The target was a DUF4352 domain-containing protein from Pseudomonadota.

Target sequence: MNSIRPAMAACALGAMLTLASVASPAWAQTANDASAAKPLATGLTETGSAEGQVVEAVRSGDILTLKIRFKPLVPNKTEMVYSQITQEDYENSFYVIAGNKKHLLLKDSNDKPLTNPKLMLRASKDAPIAGAWQGKFPAPPKDITEVSLTIPGVETFDAIKITDR

Starting minibinder: MDKKKRERILKKLENLSEDDQEFVESQVEDLDESSALLALEAYYYDPEEDNDDPLYEEGSKDRKFKSFEELVEFLKSQ

The two are predicted to dock like this:
């Protein structure tokens, strides 16, 4: 009884089946997710259900634009971070600190702050983020390269590096 | 309105489950048009594709979107 080798079992496997398709899709998916960029700063929501991640801080002309994505930390959790912006909230709860100056949100021609008028976060089991926020502020002087950001219901974001565009 | 951003967001909205449609509807149902579009832009922000061009343009109407379907039809008409 000879050594029957399934000898060429390997011939079918080969190379072809594993090479081409697997590697590419995997890293493309990864590039689409949280590993794409380091956040400029982070802060937990008041309940701890999500982590705010500053993904953009751009100064262009007289405007500083800040953008946050919220990564869910608790599955299937909903959190109302704020439900409206009262005048008191506008004056006291949304601001940037740049050097020794405090900057409030810019407003449009209808006197509405240039930000989300409410912020509700919802973790979905299939989504990478629970929500997002953006706000526009007066640009600080050009020699200021870092700011902090405070919004209601989230830990203050510190040491946000500004990109000029 | 930035055409590229609008089309990307519209595609995402058209593929939402009923539960996610209800979530988006709840985000905009009490907002006027400009506020709803600002919130929508922030929610669907894509750091690799988006630039500083806004989805919302100043001078938008004061109307409110009454449903998810109305929001989608608005974006299609732009």
């Amino acid at each position: 009884m000879n050594s029957i080798r399934p000898a060429m079992a390997a011939c079918a496997l080969g190379a072809m089946l594993t090479l081409a398709s697997v590697a590419s899709p995997a890293w493309a998916q990864t590039a689409n997710d949280a590993s794409a960029a380091k956040p400029l700063a982070t802060g937990l929501t008041e309940t701890g259900s999500a982590e705010g991640q500053v993904v953009e801080a751009v100064r262009s002309g007289d405007i500083l634009t800040l953008k946050i994505r919220f990564k869910p930390l608790v599955p299937n959790k909903t959190e109302m971070v704020y439900s409206q912006i009262t005048q008191e909230d506008y004056e006291n709860s949304f601001y940037v600190i740049a050097g020794n100056k405090k900057h409030l949100l810019l407003k449009d021609s209808n006197d509405k702050p240039l930000t989300n008028p409410k912020l509700m976060l919802r973790a979905s089991k299939d989504a990478p983020i629970a929500g997002a926020w953006q706000g526009k502020f007066p640009a600080p002087p050009k020699d200021i390269t870092e700011v902090s950001l405070t919004i209601p219901g989230v830990e203050t974001f510190d040491a946000i590096k500004i990109t000029d565009r | 309105m930035d055409k590229k951003k609008r089309e990307r967001i519209l595609k995402k909205l058209e593929n939402l489950s009923e539960d996610d449609q209800e979530f988006v509807e709840s985000q905009v149902e009490d907002l006027d048009e400009s506020s709803a579009l600002l919130a929508l832009e922030a929610y669907y922000y894509d750091p690799e594709e988006d630039n500083d061009d806004p989805l919302y343009e100043e001078g938008s109407k004061d109307r409110k979107f009454k449903s998810f379907e109305e929001l989608v039809e608005f974006l299609k008409s732009q």

All structures and effects on binding described here were computed, not measured.

## Position 58

Mutating binder glutamate 58 to arginine reduced predicted binding. This loop residue had made no steady contact with the target, yet the variant could not be placed reliably. The contacts did not explain the loss.

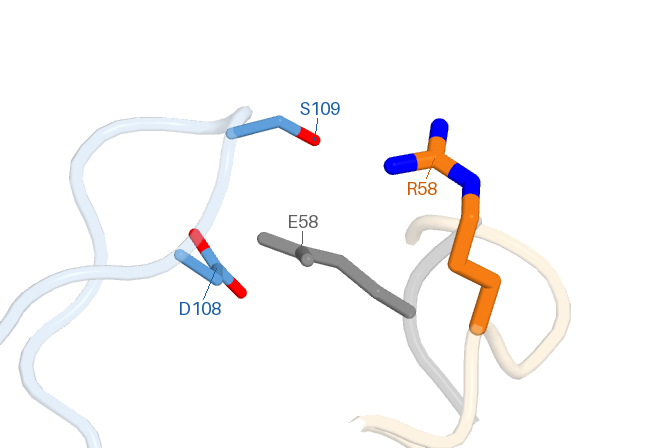
Glutamate 58 to arginine near target Asp108 and Ser109, with the old side chain gray, the new one orange and target residues blue. Dashes in these pictures mark polar contacts in a single prediction; the text goes by what most predictions agree on, which may be fewer bonds.

## Positions 29 and 57

Glutamate 29 to lysine plus glutamate 57 to aspartate gave a predicted gain and became the current lead. Neither loop residue had engaged the target consistently. Afterwards Lys29 only grazed target Lys118 and Asp57 still had no partner, so neither the cause nor the responsible mutation was clear.

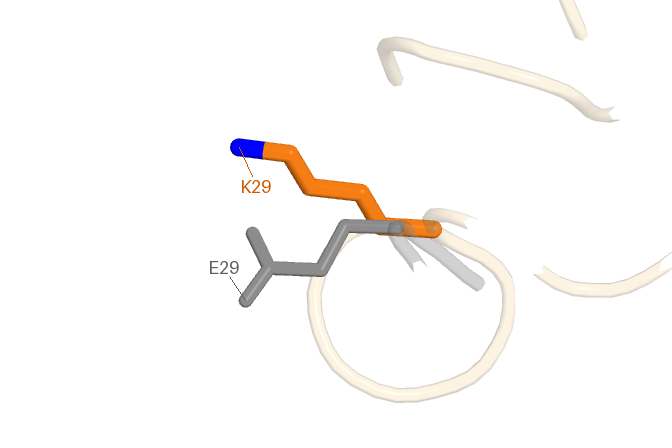
Glutamate 29 to lysine, with no target residue close enough to draw.

## Positions 23 and 52

With phenylalanine 23 to leucine and aspartate 52 to threonine, the modelled interaction got much weaker. Phe23, in the binder's second helix, had rested against target Met120 and Arg122. Loop residue Asp52 had formed a salt bridge with target Arg165, despite the like charge of target Glu56 nearby. Losing the ring or the charge may have mattered, but no dependable pose remained to show which.

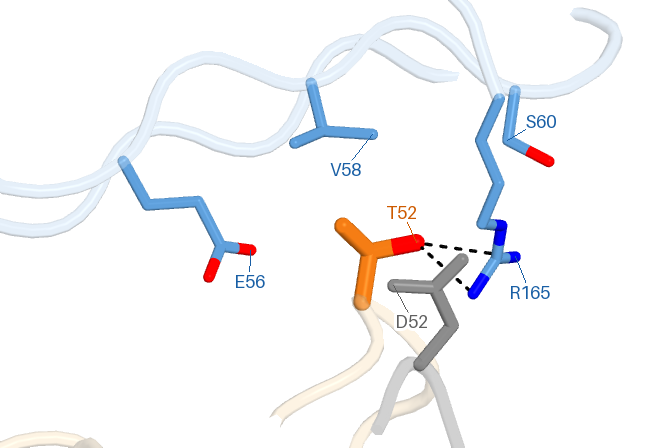
Aspartate 52 to threonine, with target Glu56, Val58, Ser60 and Arg165.

## Positions 23, 38 and 62

Phenylalanine 23 to glutamine, leucine 38 to threonine and aspartate 62 to leucine produced a large predicted loss, leaving the binder's placement uncertain. Leu38, in the third helix, had nestled against target Leu114, Thr115 and Gln134, with a backbone hydrogen bond to Gln134. Asp62 had merely brushed target Asn110 and Lys112. Two hydrophobic contact residues turned polar at once, so the blame could not be assigned.

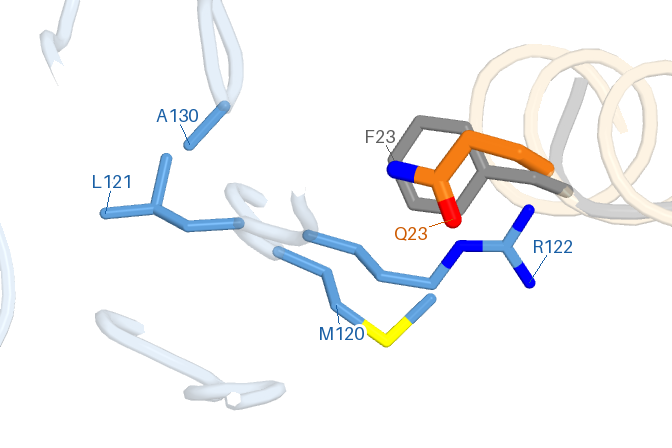
Phenylalanine 23 to glutamine, laid onto the earlier pose, with target Met120, Leu121, Arg122 and Ala130.

## Positions 35 and 58

Predicted binding fell sharply with serine 35 to asparagine and glutamate 58 to threonine, and no convincing complex emerged. Ser35, in the third helix, had sat against target Pro117, where a longer side chain may not fit. However, the earlier mutation of Glu58 had also been unfavorable, so either could have been responsible.

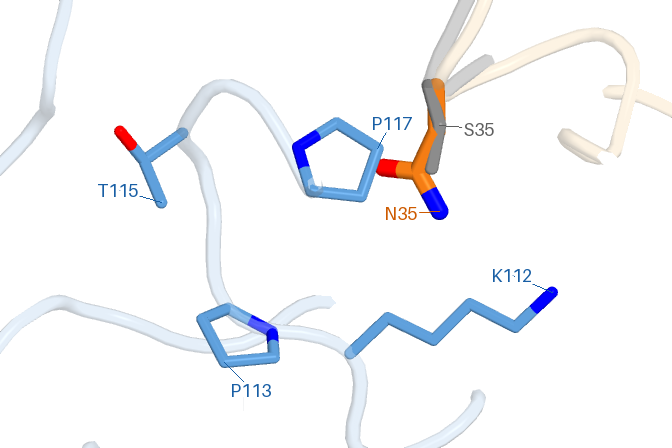
Serine 35 to asparagine, with target Lys112, Pro113, Thr115 and Pro117.

## Position 31

Leucine 31 to isoleucine improved predicted binding, and this variant became the current lead. Leu31, in the loop before the third helix, had leaned on target Pro117. Isoleucine kept that contact and also reached target Lys118. Branching closer to the backbone probably suited the surface formed by the proline ring and the lysine's hydrocarbon stem.

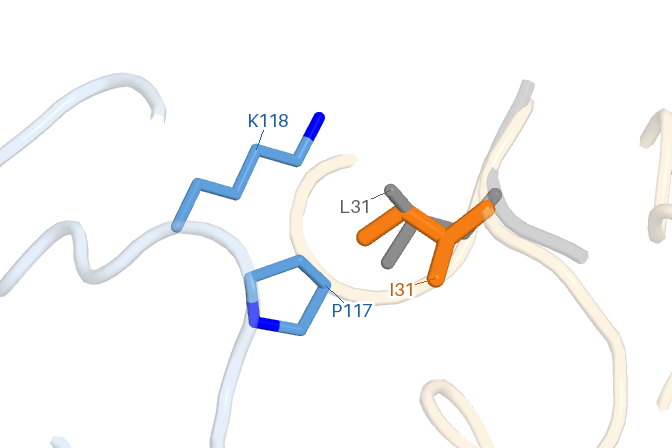
Leucine 31 to isoleucine, with target Pro117 and Lys118.

## Position 38

Leucine 38 to phenylalanine made the modelled interaction much weaker. The binder adopted a different pose, in which Phe38 met target Lys67, Ile68 and Ala132 instead of Leu114, Thr115 and Gln134. Hydrophobicity alone was apparently not enough, and the rigid ring may have been a poor match for leucine's site.

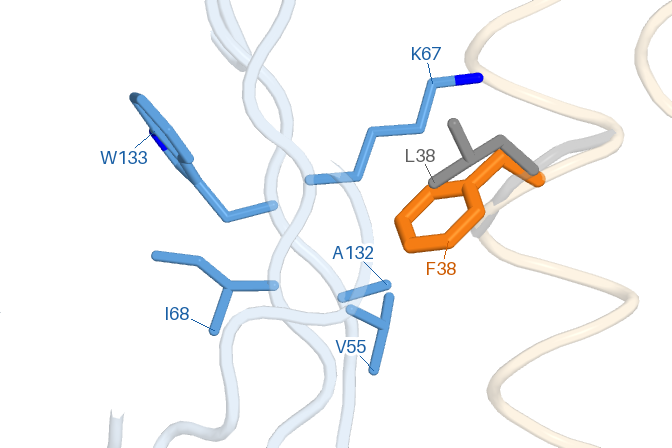
Leucine 38 to phenylalanine, with the old binder laid onto the new pose beside target Val55, Lys67, Ile68, Ala132 and Trp133.

## Positions 23 and 52

Phenylalanine 23 to glutamine with aspartate 52 to tyrosine left predicted binding essentially unchanged, and the current lead stayed. Gln23 gave up target Met120 but still lay against Arg122, and it hydrogen-bonded to the backbone of Arg122 and Ala130. Tyr52 traded the Arg165 salt bridge for contact with target Ser60.

Elsewhere, binder Lys29, Tyr45 and Ser60 gained hydrogen bonds to target Lys118, Val55 and Asp108, respectively. Binder Asp20 lost its salt bridge to Arg122, and binder Asp32 its packing against Lys112. These exchanges seemed to balance, so neither Phe23 nor Asp52 was indispensable.

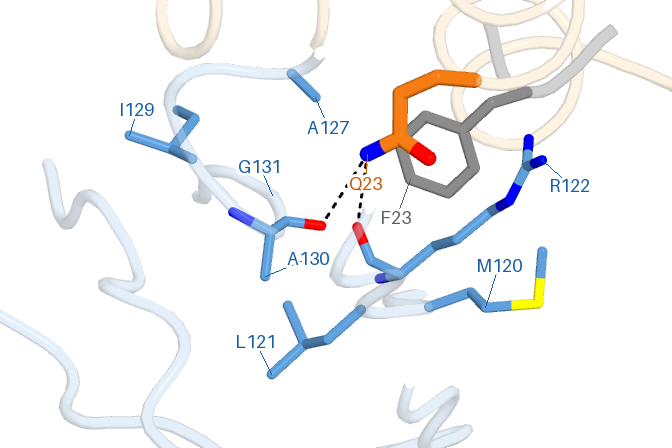
Phenylalanine 23 to glutamine, with target residues including Met120, Arg122, Ala130 and Gly131.

## Positions 16, 19 and 53

Leucine 16 to alanine, aspartate 19 to glutamate and aspartate 53 to serine brought a large predicted loss and no settled pose. Only Asp19, in the second helix, had held a steady contact, a backbone hydrogen bond to target Arg122. Glutamate's extra length might have disturbed that region, but this mutation was not tested alone.

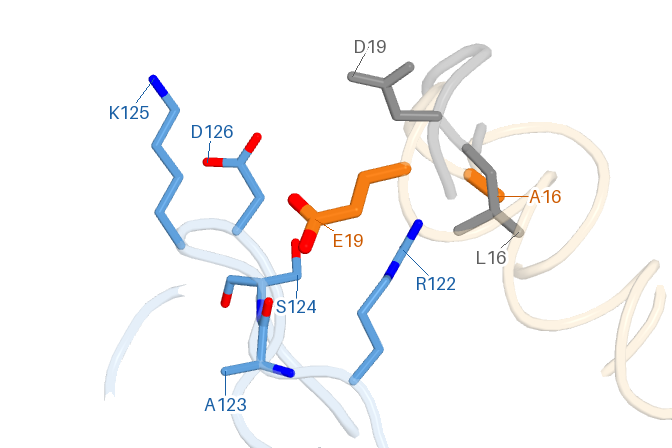
Aspartate 19 to glutamate and leucine 16 to alanine, laid onto the earlier pose, beside target Arg122 through Asp126.

## Positions 27, 38 and 45

Combining glutamine 27 to tyrosine, leucine 38 to glutamate and tyrosine 45 to leucine greatly reduced predicted binding. Gln27 had only skimmed target Lys118 and Met120. Loop residue Tyr45 had covered target Val55, Glu56 and Lys67 and hydrogen-bonded to Glu56, which leucine's side chain cannot do. Glu38 would also have put a charge beside target Leu114. Both changes were plausible causes, though the pose was too uncertain to separate them.

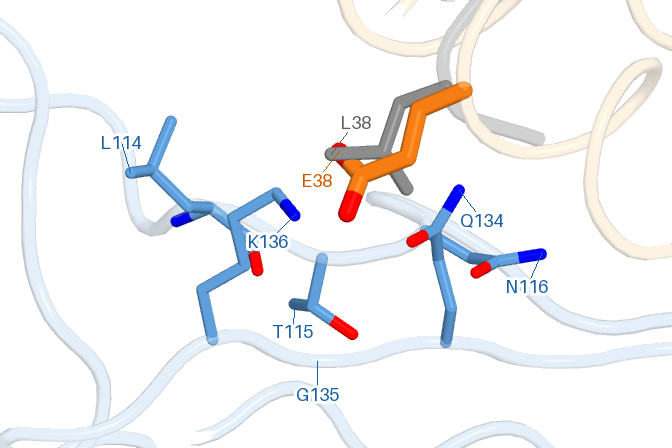
Leucine 38 to glutamate, laid onto the earlier pose, with target residues including Leu114, Thr115 and Gln134.

## Positions 39 and 52

The modelled interaction got weaker with alanine 39 to threonine and aspartate 52 to tryptophan. Position 39, in the third helix, had lightly touched target Asn116 and now brushed Pro117 too. Trp52 lay against target Val58 and Arg165 in place of the salt bridge. The pose shifted, and binder Tyr45 lost its hydrogen bond to target Glu56. Added bulk at either position may have nudged the binder aside.

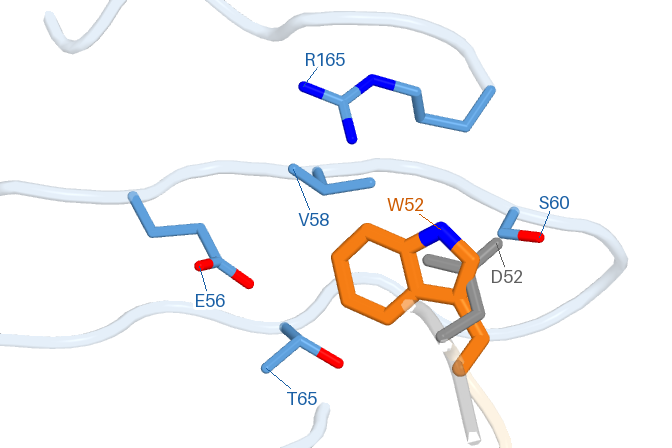
Aspartate 52 to tryptophan, with target Glu56, Val58, Ser60, Thr65 and Arg165.

## Position 42

Alanine 42 to isoleucine caused a large predicted loss on its own. Ala42, in the third helix, had fitted against the target strand at Ala132, Trp133 and Gln134. The variant found no reliable placement, suggesting that a methyl group let the helix approach closely while a branched side chain held it off.

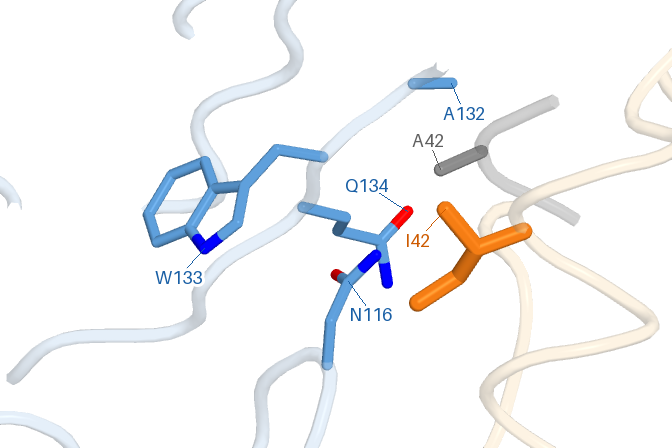
Alanine 42 to isoleucine, with target Asn116, Ala132, Trp133 and Gln134.

## Position 38

Leucine 38 to threonine, this time alone, greatly reduced predicted binding and left the pose unresolved. Shorter and more polar, threonine probably could not fill the space by target Leu114, Thr115 and Gln134. This mutation could by itself have accounted for the loss in the earlier triple variant containing it.

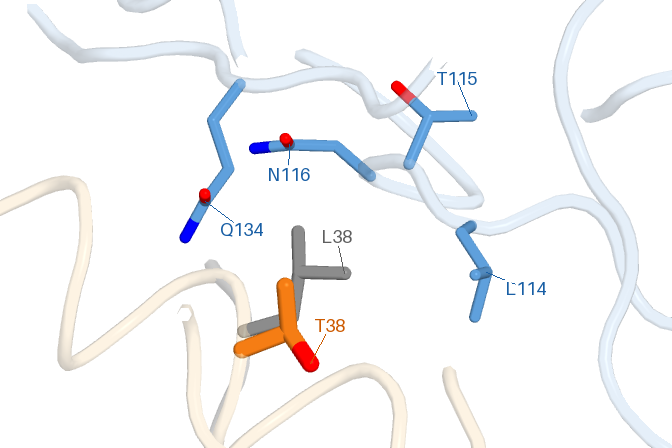
Leucine 38 to threonine, laid onto the earlier pose, with target Leu114, Thr115, Asn116 and Gln134.

## Positions 43 and 45

Tyrosine 43 to aspartate and tyrosine 45 to leucine weakened the modelled interaction markedly. Tyr43, in the third helix, had spread over target Ile129, Gly131 and Ala132. In the shifted pose, Asp43 made only a hydrogen bond to the Ala132 backbone. Leu45 exchanged its contacts at target Val55, Glu56 and Lys67 for a backbone hydrogen bond to Arg69. The new bonds apparently could not replace two broad aromatic surfaces.

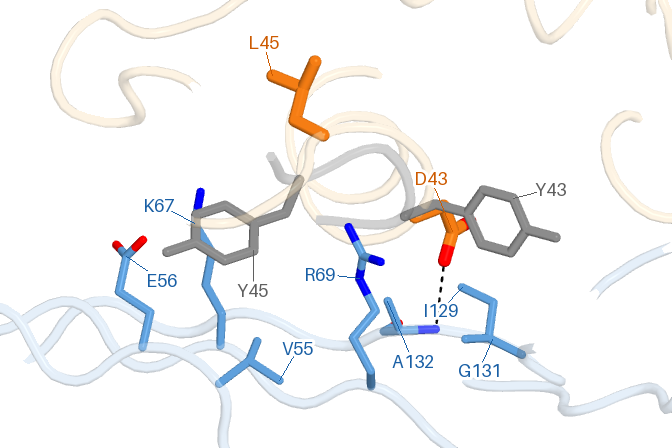
Tyrosine 43 to aspartate and tyrosine 45 to leucine, with target Val55, Glu56, Lys67, Arg69, Ile129, Gly131 and Ala132.

## Positions 23 and 38

A large predicted loss followed phenylalanine 23 to tryptophan with leucine 38 to glutamine, and no credible pose remained. Tryptophan may have crowded target Met120 and Arg122. Still, every earlier variant that replaced Leu38 had lost heavily, making the polar Gln38 a likely contributor.

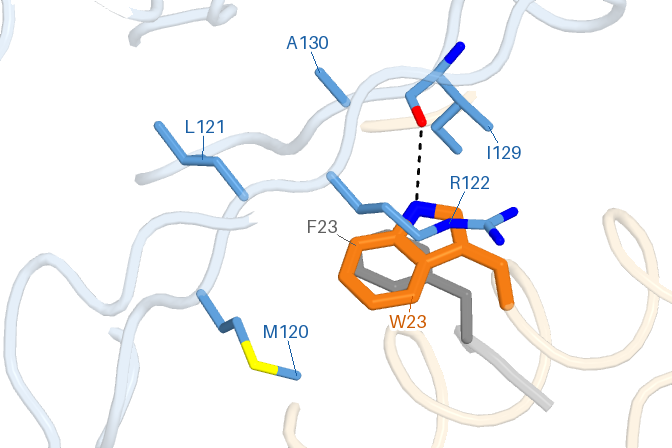
Phenylalanine 23 to tryptophan, with target Met120, Leu121, Arg122, Ile129 and Ala130.

## Positions 16, 34 and 75

Leucine 16 to alanine, serine 34 to isoleucine and leucine 75 to phenylalanine improved predicted binding, giving a new lead. None of these positions had contacted the target steadily, and only Ile34, in the third helix, now came within grazing distance of target Asp108 and Leu114. Meanwhile, binder Asp19 gained a salt bridge to target Arg122 and a hydrogen bond to Ser124, and binder Phe23 reached target Gly131. The mutations may have subtly reseated the binder, though none could be credited individually.

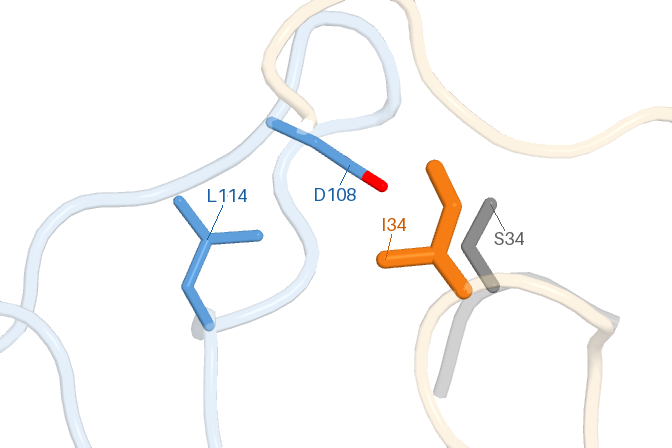
Serine 34 to isoleucine, with target Asp108 and Leu114.

## The resulting design

That variant was the best overall, with a confidently modelled interface and a large predicted gain over the start. It carried Ala16, Lys29, Ile31, Ile34, Asp57 and Phe75.

Final sequence: MDKKKRERILKKLENASEDDQEFVESQVKDIDEISALLALEAYYYDPEEDNDDPLYDEGSKDRKFKSFEELVEFFKSQ

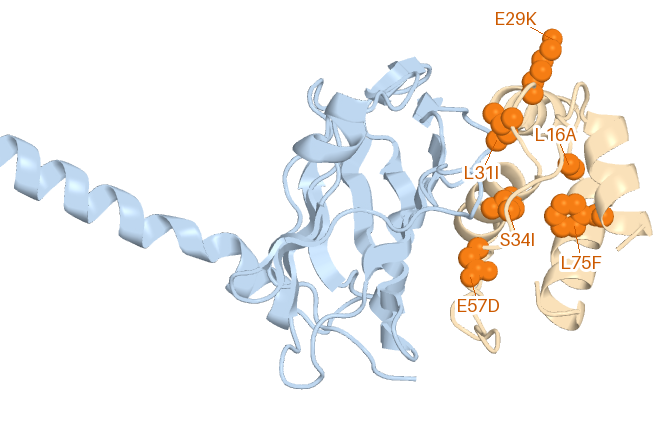
The final complex, with the target pale blue, the binder pale orange and side chains that differ from the start as orange spheres.

The predictions favored a closely fitted third helix, with leucine at binder position 38 against target Leu114, Thr115 and Gln134, and a small alanine at 42 against Ala132 through Gln134. They also favored isoleucine at binder position 31, over target Pro117 and Lys118. Evidence from combined mutations supported keeping serine at 35 and tyrosines at 43 and 45, the latter pair covering the target around Gly131 and around Val55 and Lys67.

Around target Arg122, the best design used binder Asp19 for polar contacts and Phe23 for packing, although glutamine at 23 was tolerated alongside Tyr52. The changes to avoid, by these predictions, were aromatic or polar replacements for Leu38, added bulk at Ala42, and removal of both interface tyrosines at 43 and 45.